Designing a small binder for a RusA family endonuclease

The target is a RusA family crossover junction endodeoxyribonuclease from Arcobacteraceae, a member of a family of enzymes that cut four-way DNA junctions.

Target sequence: MKNLLILKTIPILLNKLYQPIIRNGRPSIIKNKKAKEFIQLVQMEAIRQKIKKIDGEVSFKCDVLIKDRKNYDIDSVIKLLFDSLNGIAYKDDKFIVELIVRKHTNAEFDGLNILIEEVDNEQNLH

Starting binder, 86 residues: MIEEKELDEKFDELATAADRVKKLAKEKGKYRVTINPSKGERFFGVAVRDLKDPGDGIALMVNMNNPKATKRMLEFLEEIEEKVKQ

The predicted pose of the binder on its target:
Amino acid sequence: MKNLLILKTIPILLNKLYQPIIRNGRPSIIKNKKAKEFIQLVQMEAIRQKIKKIDGEVSFKCDVLIKDRKNYDIDSVIKLLFDSLNGIAYKDDKFIVELIVRKHTNAEFDGLNILIEEVDNEQNLH
Amino acid sequence: MIEEKELDEKFDELATAADRVKKLAKEKGKYRVTINPSKGERFFGVAVRDLKDPGDGIALMVNMNNPKATKRMLEFLEEIEEKVKQ
């Protein structure tokens, strides 16, 4: 089973996923507003693009397309993608047995091409 | 799940192979190789960045509980080694 998710945007993330805030006179840490917005976008697009839940182990492949040689925080973007797709593309991101990330600058647009495939442990098809 | 002794041996094998490729990449000066082992989470990762186009790169991370993880990572390292030599 294969799931292809195409996103025509990459969120601009701060160096930290969490921002400390003061509430009721004490500090707390919450997820960045932009991180929350990105999670919502991914989940809405996954539904629209008919992503189906894979119950087994998966390979997660992501091509990161960057138009203007911007330096995105790719590690944070990938962590957000994993979080966004929990319960949608897989049960839990612990079922991701390999991650392949390719980064391409000078692309025509900013984007994320995500391919999630079920891993077959008997992979000798020939 | 593999036993801790076998896991340590596989991590050492991958670390040795990855370190050799990292040193070669540093000598050739075209690529930067980063090694990210995590024994506690049973992951092993290698990332490669193109120094002439530092926004470009590729990374592979494998779950060491997968019986094919060592072979998959060694194959990736061979591909990187060949690219680094050119």

The site is the target's strand from Glu98 to Thr105 and the loops beside it. The binder's third strand lies alongside, with Gly57, Ala59, Met61 and Asn63 making backbone hydrogen bonds to target Lys103, Val101, Leu99 and Val97, respectively. All structures and binding effects here are computed, not measured, and could be mistaken. Each candidate carries mutations in the binder and is compared with the parent, the best design so far.

In which direction does Leu60Tyr shift affinity for the target?

Prediction: Upward; affinity likely rises. Leu60, in the pairing strand, only grazes target Glu98, Leu99 and Ile100. Tyrosine packs against Glu98 and Ile100 and hydrogen-bonds to Glu98. Its ring and hydroxyl seem to suit a patch that is part greasy, part charged. This candidate becomes the parent.

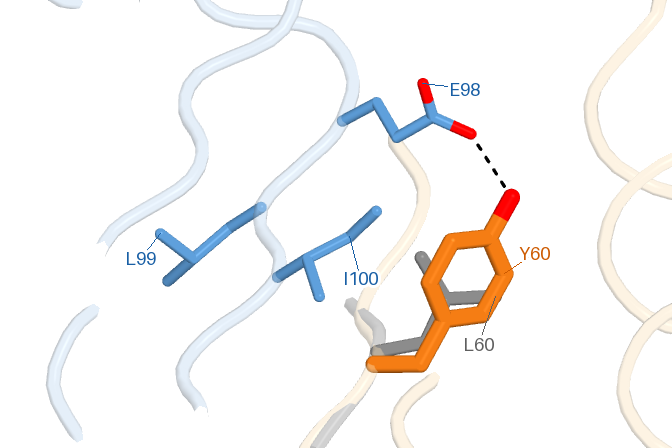
Leu60Tyr beside target Glu98, Leu99 and Ile100, with the old side chain gray, the new one orange and target residues blue. Throughout, dashed lines are the polar contacts of just the one model drawn; the discussion ignores those that don't recur across predictions.

What happens to binding with Glu41Asp+Tyr60Pro?

Prediction: It likely falls sharply. No reliable bound arrangement emerges. Glu41, in a loop, has no stable target contact to lose, so suspicion falls on proline, which removes the tyrosine ring and fits poorly within a strand.

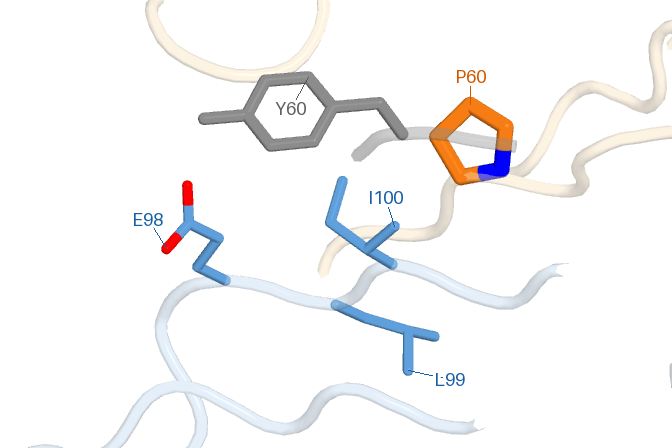
Tyr60Pro beside target Glu98, Leu99 and Ile100.

Does Gly57Pro+Tyr60Val outperform the parent?

Prediction: No, it likely binds far more weakly. The model cannot place it with confidence. Proline lacks the amide hydrogen that strand pairing uses, which could disrupt Gly57's link to target Lys103, while valine lacks tyrosine's reach and hydroxyl. Either could be responsible.

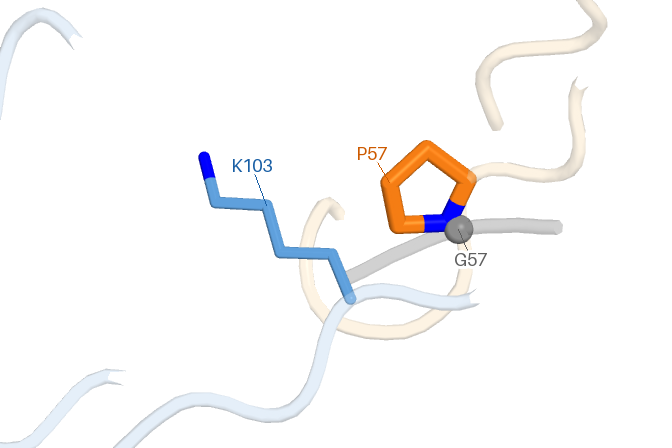
Gly57Pro beside target Lys103.

Which way does Gly55Lys+Gly57Lys move affinity?

Prediction: Downward; affinity likely drops. Lys55 rests on target Thr105, which glycine only brushes, and Lys57 keeps the backbone bond to target Lys103. However, binder Asp56 loses its hydrogen bonds to Thr105, and binder Ile58 leaves target Ile100. The glycines may allow a loop shape that positions Asp56.

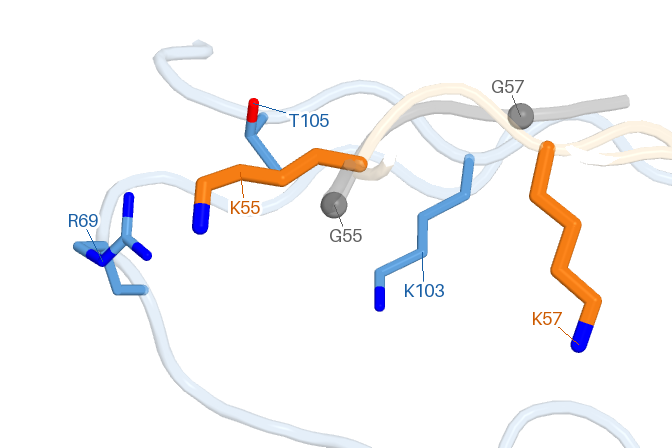
Gly55Lys+Gly57Lys near target Arg69, Lys103 and Thr105.

How does binding respond to Asp53Lys+Ala59Phe?

Prediction: It likely goes up greatly. Loop residue 53 trades a salt bridge with target Arg69 for a hydrogen bond to the backbone of target Thr105. Phe59 keeps the backbone bond to target Val101 and adds hydrophobic packing on target Leu99, while binder Asp56 settles against target His104. The credit cannot be divided between the mutations, and both enter the parent.

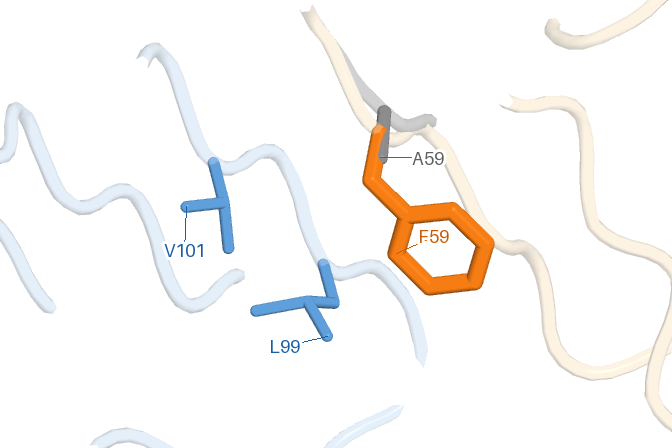
Ala59Phe beside target Leu99 and Val101.

Does Asp56Val+Phe59Met bind better than the parent?

Prediction: No, it likely underperforms by a wide margin. Val56 touches target Thr105 but loses aspartate's hydrogen bonds there and its contact with target His104. Met59 keeps the backbone bond but packs on target Val101 instead of Leu99. The lost polar anchor is a plausible cause, though not an isolated one.

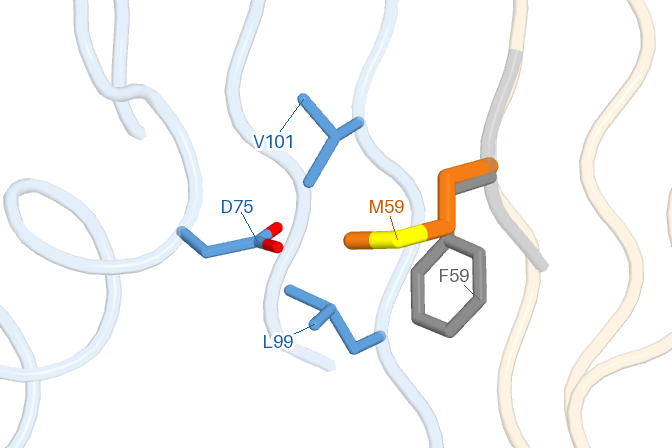
Phe59Met near target Asp75, Leu99 and Val101.

Predict the direction in which Pro54Asp+Gly57His shifts affinity.

Prediction: Downward; affinity likely declines. Pro54 has no lasting target contact, and aspartate only skims target Arg69, Thr105 and Asn106. His57 keeps the backbone bond to target Lys103 and adds packing there, and binder Ile58 gains target Arg102. The contacts do not explain the decline; altered loop geometry might.

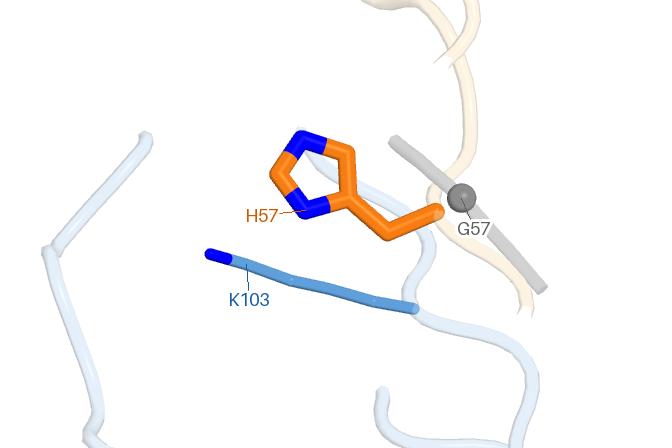
Gly57His beside target Lys103.

What happens to binding in the Arg32Leu candidate?

Prediction: It likely stays put. Neither side chain at this position in the binder's first strand holds onto the target. Binder Ile58 picks up target Arg102 without evident benefit, and the parent stands.

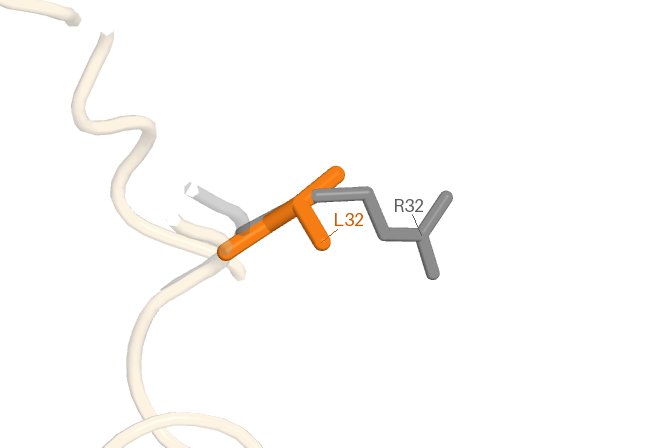
Arg32Leu, with no target residue close enough to draw.

Does Lys53Arg+Ile58Thr outperform the parent?

Prediction: No, they likely perform alike. Arg53 loses lysine's hydrogen bond to target Thr105, while Thr58 keeps contact with target Ile100 and adds Arg102. Unless the effects cancel, neither that bond nor a fully hydrophobic residue 58 seems essential. Neither mutation is kept.

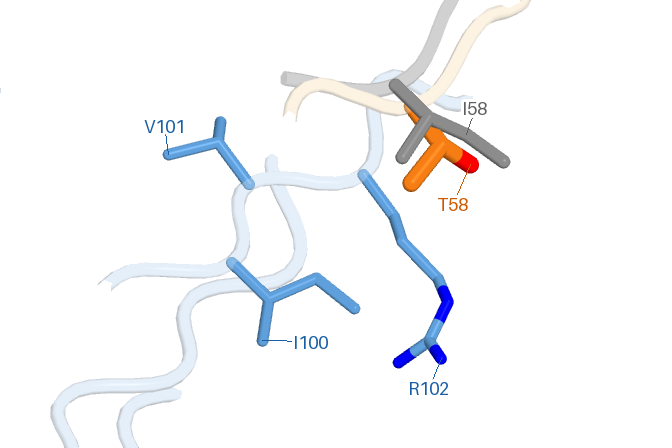
Ile58Thr beside target Ile100, Val101 and Arg102.

In which direction does Phe59Leu+Asn63Leu shift affinity?

Prediction: Neither direction; affinity is likely about unchanged. Leu59 loses the packing on target Leu99, Leu63 lies against target Val97 as asparagine does, and binder Ile58 shifts from target Ile100 to Arg102. Both mutated positions keep their backbone bonds, so the phenylalanine ring may be dispensable. The parent stays.

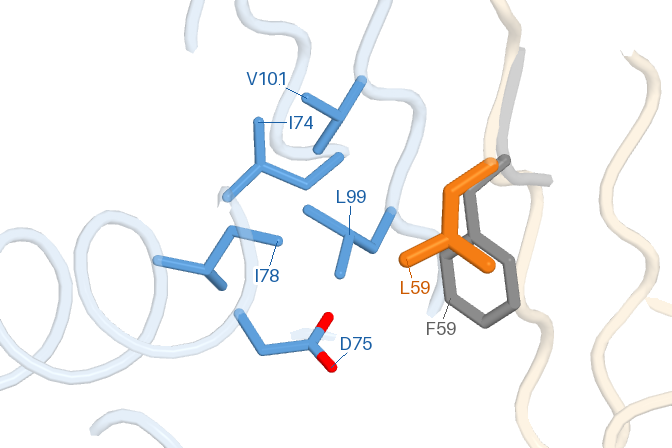
Phe59Leu near target Ile74, Asp75, Ile78, Leu99 and Val101.

What becomes of binding with Lys68Val+Arg72Pro?

Prediction: It likely goes down. Loop residue 68 moves from glancing contact with target Asp120 and Glu122 to packing on target Asn124 and Leu125. But Pro72 gives up arginine's salt bridge and packing with target Glu98, and may distort the binder's second helix. Binder Asp56 also leaves target His104. These losses seem to outweigh the gain.

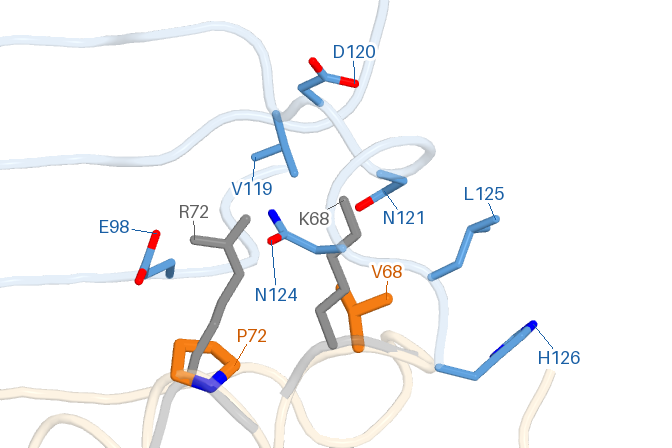
Lys68Val+Arg72Pro near target Glu98, Asp120, Asn124 and Leu125.

Is Met61Val a better binder than the parent?

Prediction: No, the two are likely on a par. Valine keeps the backbone bond to target Leu99, although residues 61 and 59 both stop packing on it and binder Ile58 gains target Arg102. The main chain appears to matter most here. Methionine is retained.

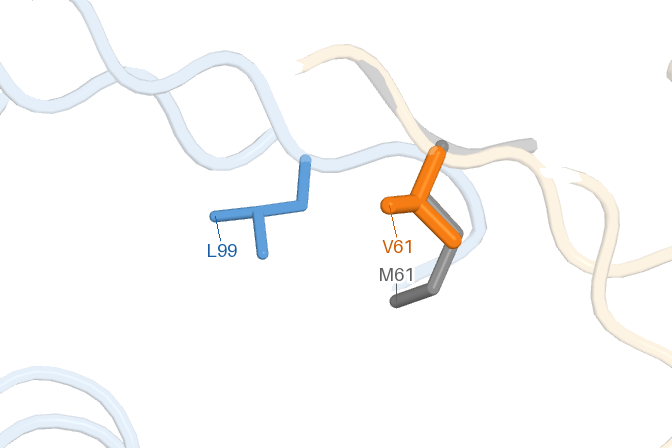
Met61Val beside target Leu99.

Which way does Gly55Tyr+Asp56Thr shift affinity?

Prediction: Downward; affinity likely drops. Tyr55 packs on target Arg69 and Thr105 but loses the backbone hydrogen bond that Gly55 makes to target Lys103 in this parent. Thr56 makes neither of aspartate's bonds to Thr105 and scarcely reaches target His104. Added bulk apparently cannot replace these polar links.

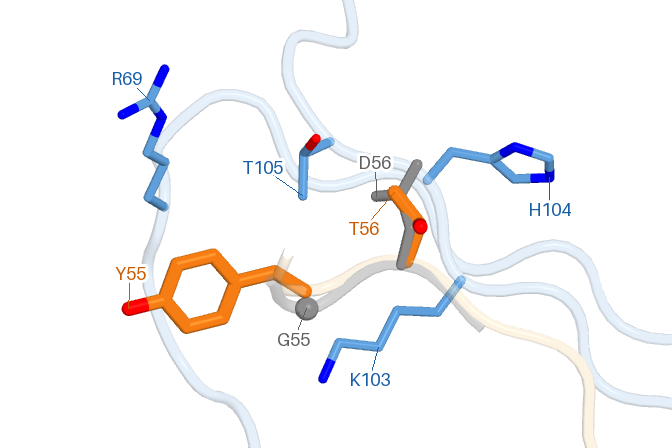
Gly55Tyr+Asp56Thr near target Arg69, Lys103, His104 and Thr105.

What happens to binding with Ile58Val+Val62Leu?

Prediction: It likely holds steady. Residue 58 trades target Ile100 for Arg102, and residue 62 goes from grazing target Val97 to packing on Glu98. Both strand positions seem to tolerate modest changes in size. The parent is unchanged.

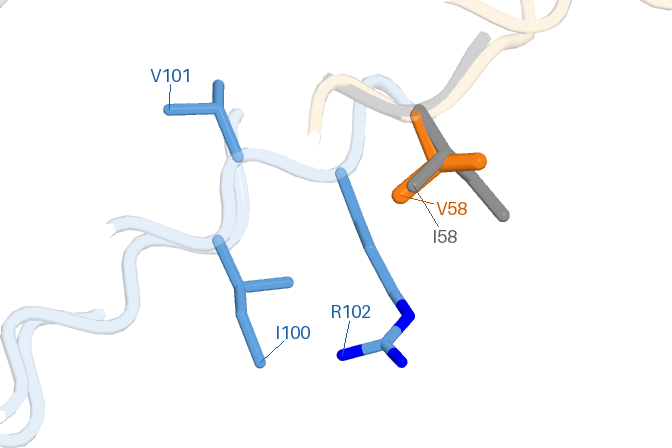
Ile58Val beside target Ile100, Val101 and Arg102.

Does Asp56Tyr+Arg72Gln outperform the parent?

Prediction: No, it likely does far worse. No dependable complex is found. Tyrosine replaces the compact carboxylate that bonds to target Thr105, and neutral glutamine cannot form a salt bridge with target Glu98. Weakening both ends of the interface may be too much.

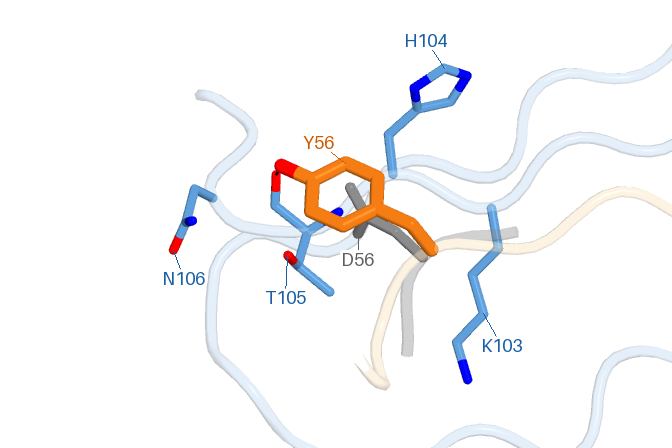
Asp56Tyr near target Lys103, His104, Thr105 and Asn106.

Predict how Tyr60Glu+Val62Phe shifts affinity.

Prediction: Downward; affinity likely drops steeply. The binding arrangement is too uncertain to read contacts from. Glu60 would put a negative charge beside target Glu98 in place of tyrosine's hydrogen bond, and Phe62 may crowd the area near target Val97.

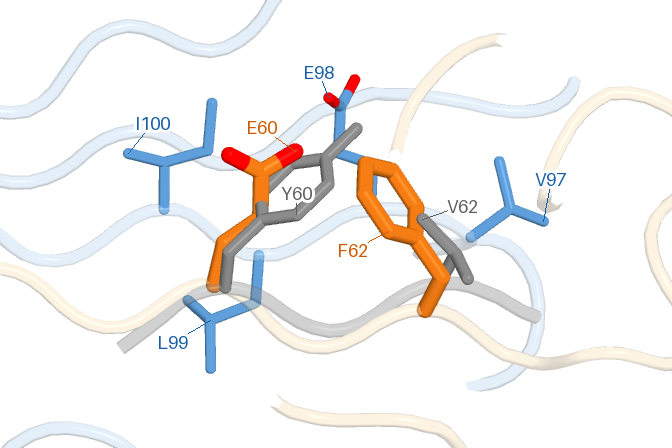
Tyr60Glu+Val62Phe beside target Val97, Glu98, Leu99 and Ile100.

How does binding change with Val62Ile+Asn66Arg?

Prediction: It likely goes up. Ile62 packs on target Glu98. Arg66, in a loop, keeps asparagine's contact with target Val97, reaches target Val119 and forms a salt bridge with Glu98. Binder Phe43 and Ile58 also gain target Val97 and Arg102, respectively. Arginine's length and charge plausibly help, though it is not tested alone. This candidate becomes the parent.

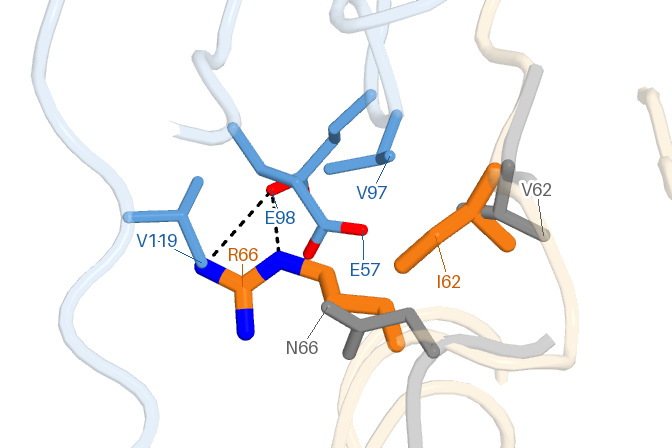
Val62Ile+Asn66Arg near target Glu57, Val97, Glu98 and Val119.

Does Lys53Asp+Tyr60Lys outperform the parent?

Prediction: No, it likely underperforms badly. Asp53 hydrogen-bonds to target Thr105, replacing lysine's packing on Thr105 and Asn106 in this parent. Lys60 still packs on target Glu98 and Ile100 and forms a salt bridge with Glu98, but binder Ile58 loses Ile100. These contacts hardly explain so large a fall; losing the rigid ring or reversing the charge at 53 could each contribute.

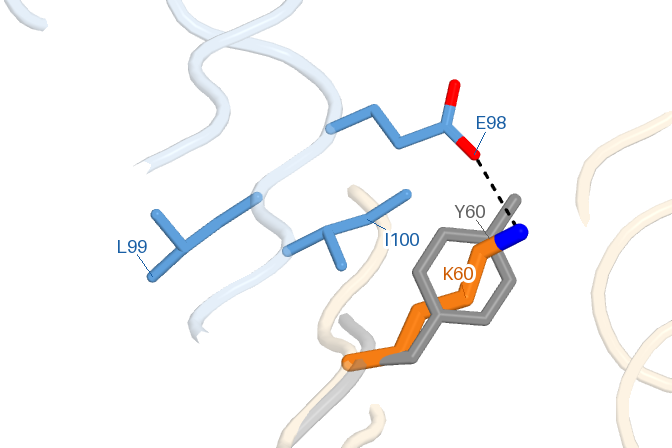
Tyr60Lys beside target Glu98, Leu99 and Ile100.

The best design overall carries Asp53Lys+Ala59Phe+Leu60Tyr+Val62Ile+Asn66Arg. It has a confidently modelled interface and is predicted to bind far better than the starting binder.

Final sequence: MIEEKELDEKFDELATAADRVKKLAKEKGKYRVTINPSKGERFFGVAVRDLKKPGDGIFYMINMNRPKATKRMLEFLEEIEEKVKQ

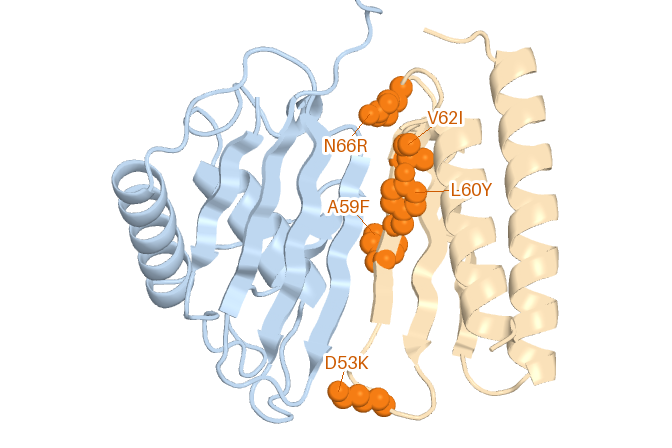
The final complex, with the target pale blue, the binder pale orange and side chains that differ from the start shown as orange spheres.

The predictions favor a binder that pairs its backbone with target Val97 to Lys103 through positions 57, 59, 61 and 63. Around target Glu98 they favor tyrosine at binder position 60, the only gain traced to a single mutation, together with arginines at 66 and 72 and a medium-sized aliphatic residue at 62. Near target His104 and Thr105 they favor binder Asp56 flanked by glycines. A positive residue at binder position 53 and phenylalanine or leucine at 59 also fare well, while 58, 61 and 63 tolerate the substitutions tried.

The predictions argue against proline in the pairing strand or at binder position 72, larger residues at 55 and 57, and replacing Asp56 or Tyr60. These cautions come from paired mutations, so the share of each is uncertain.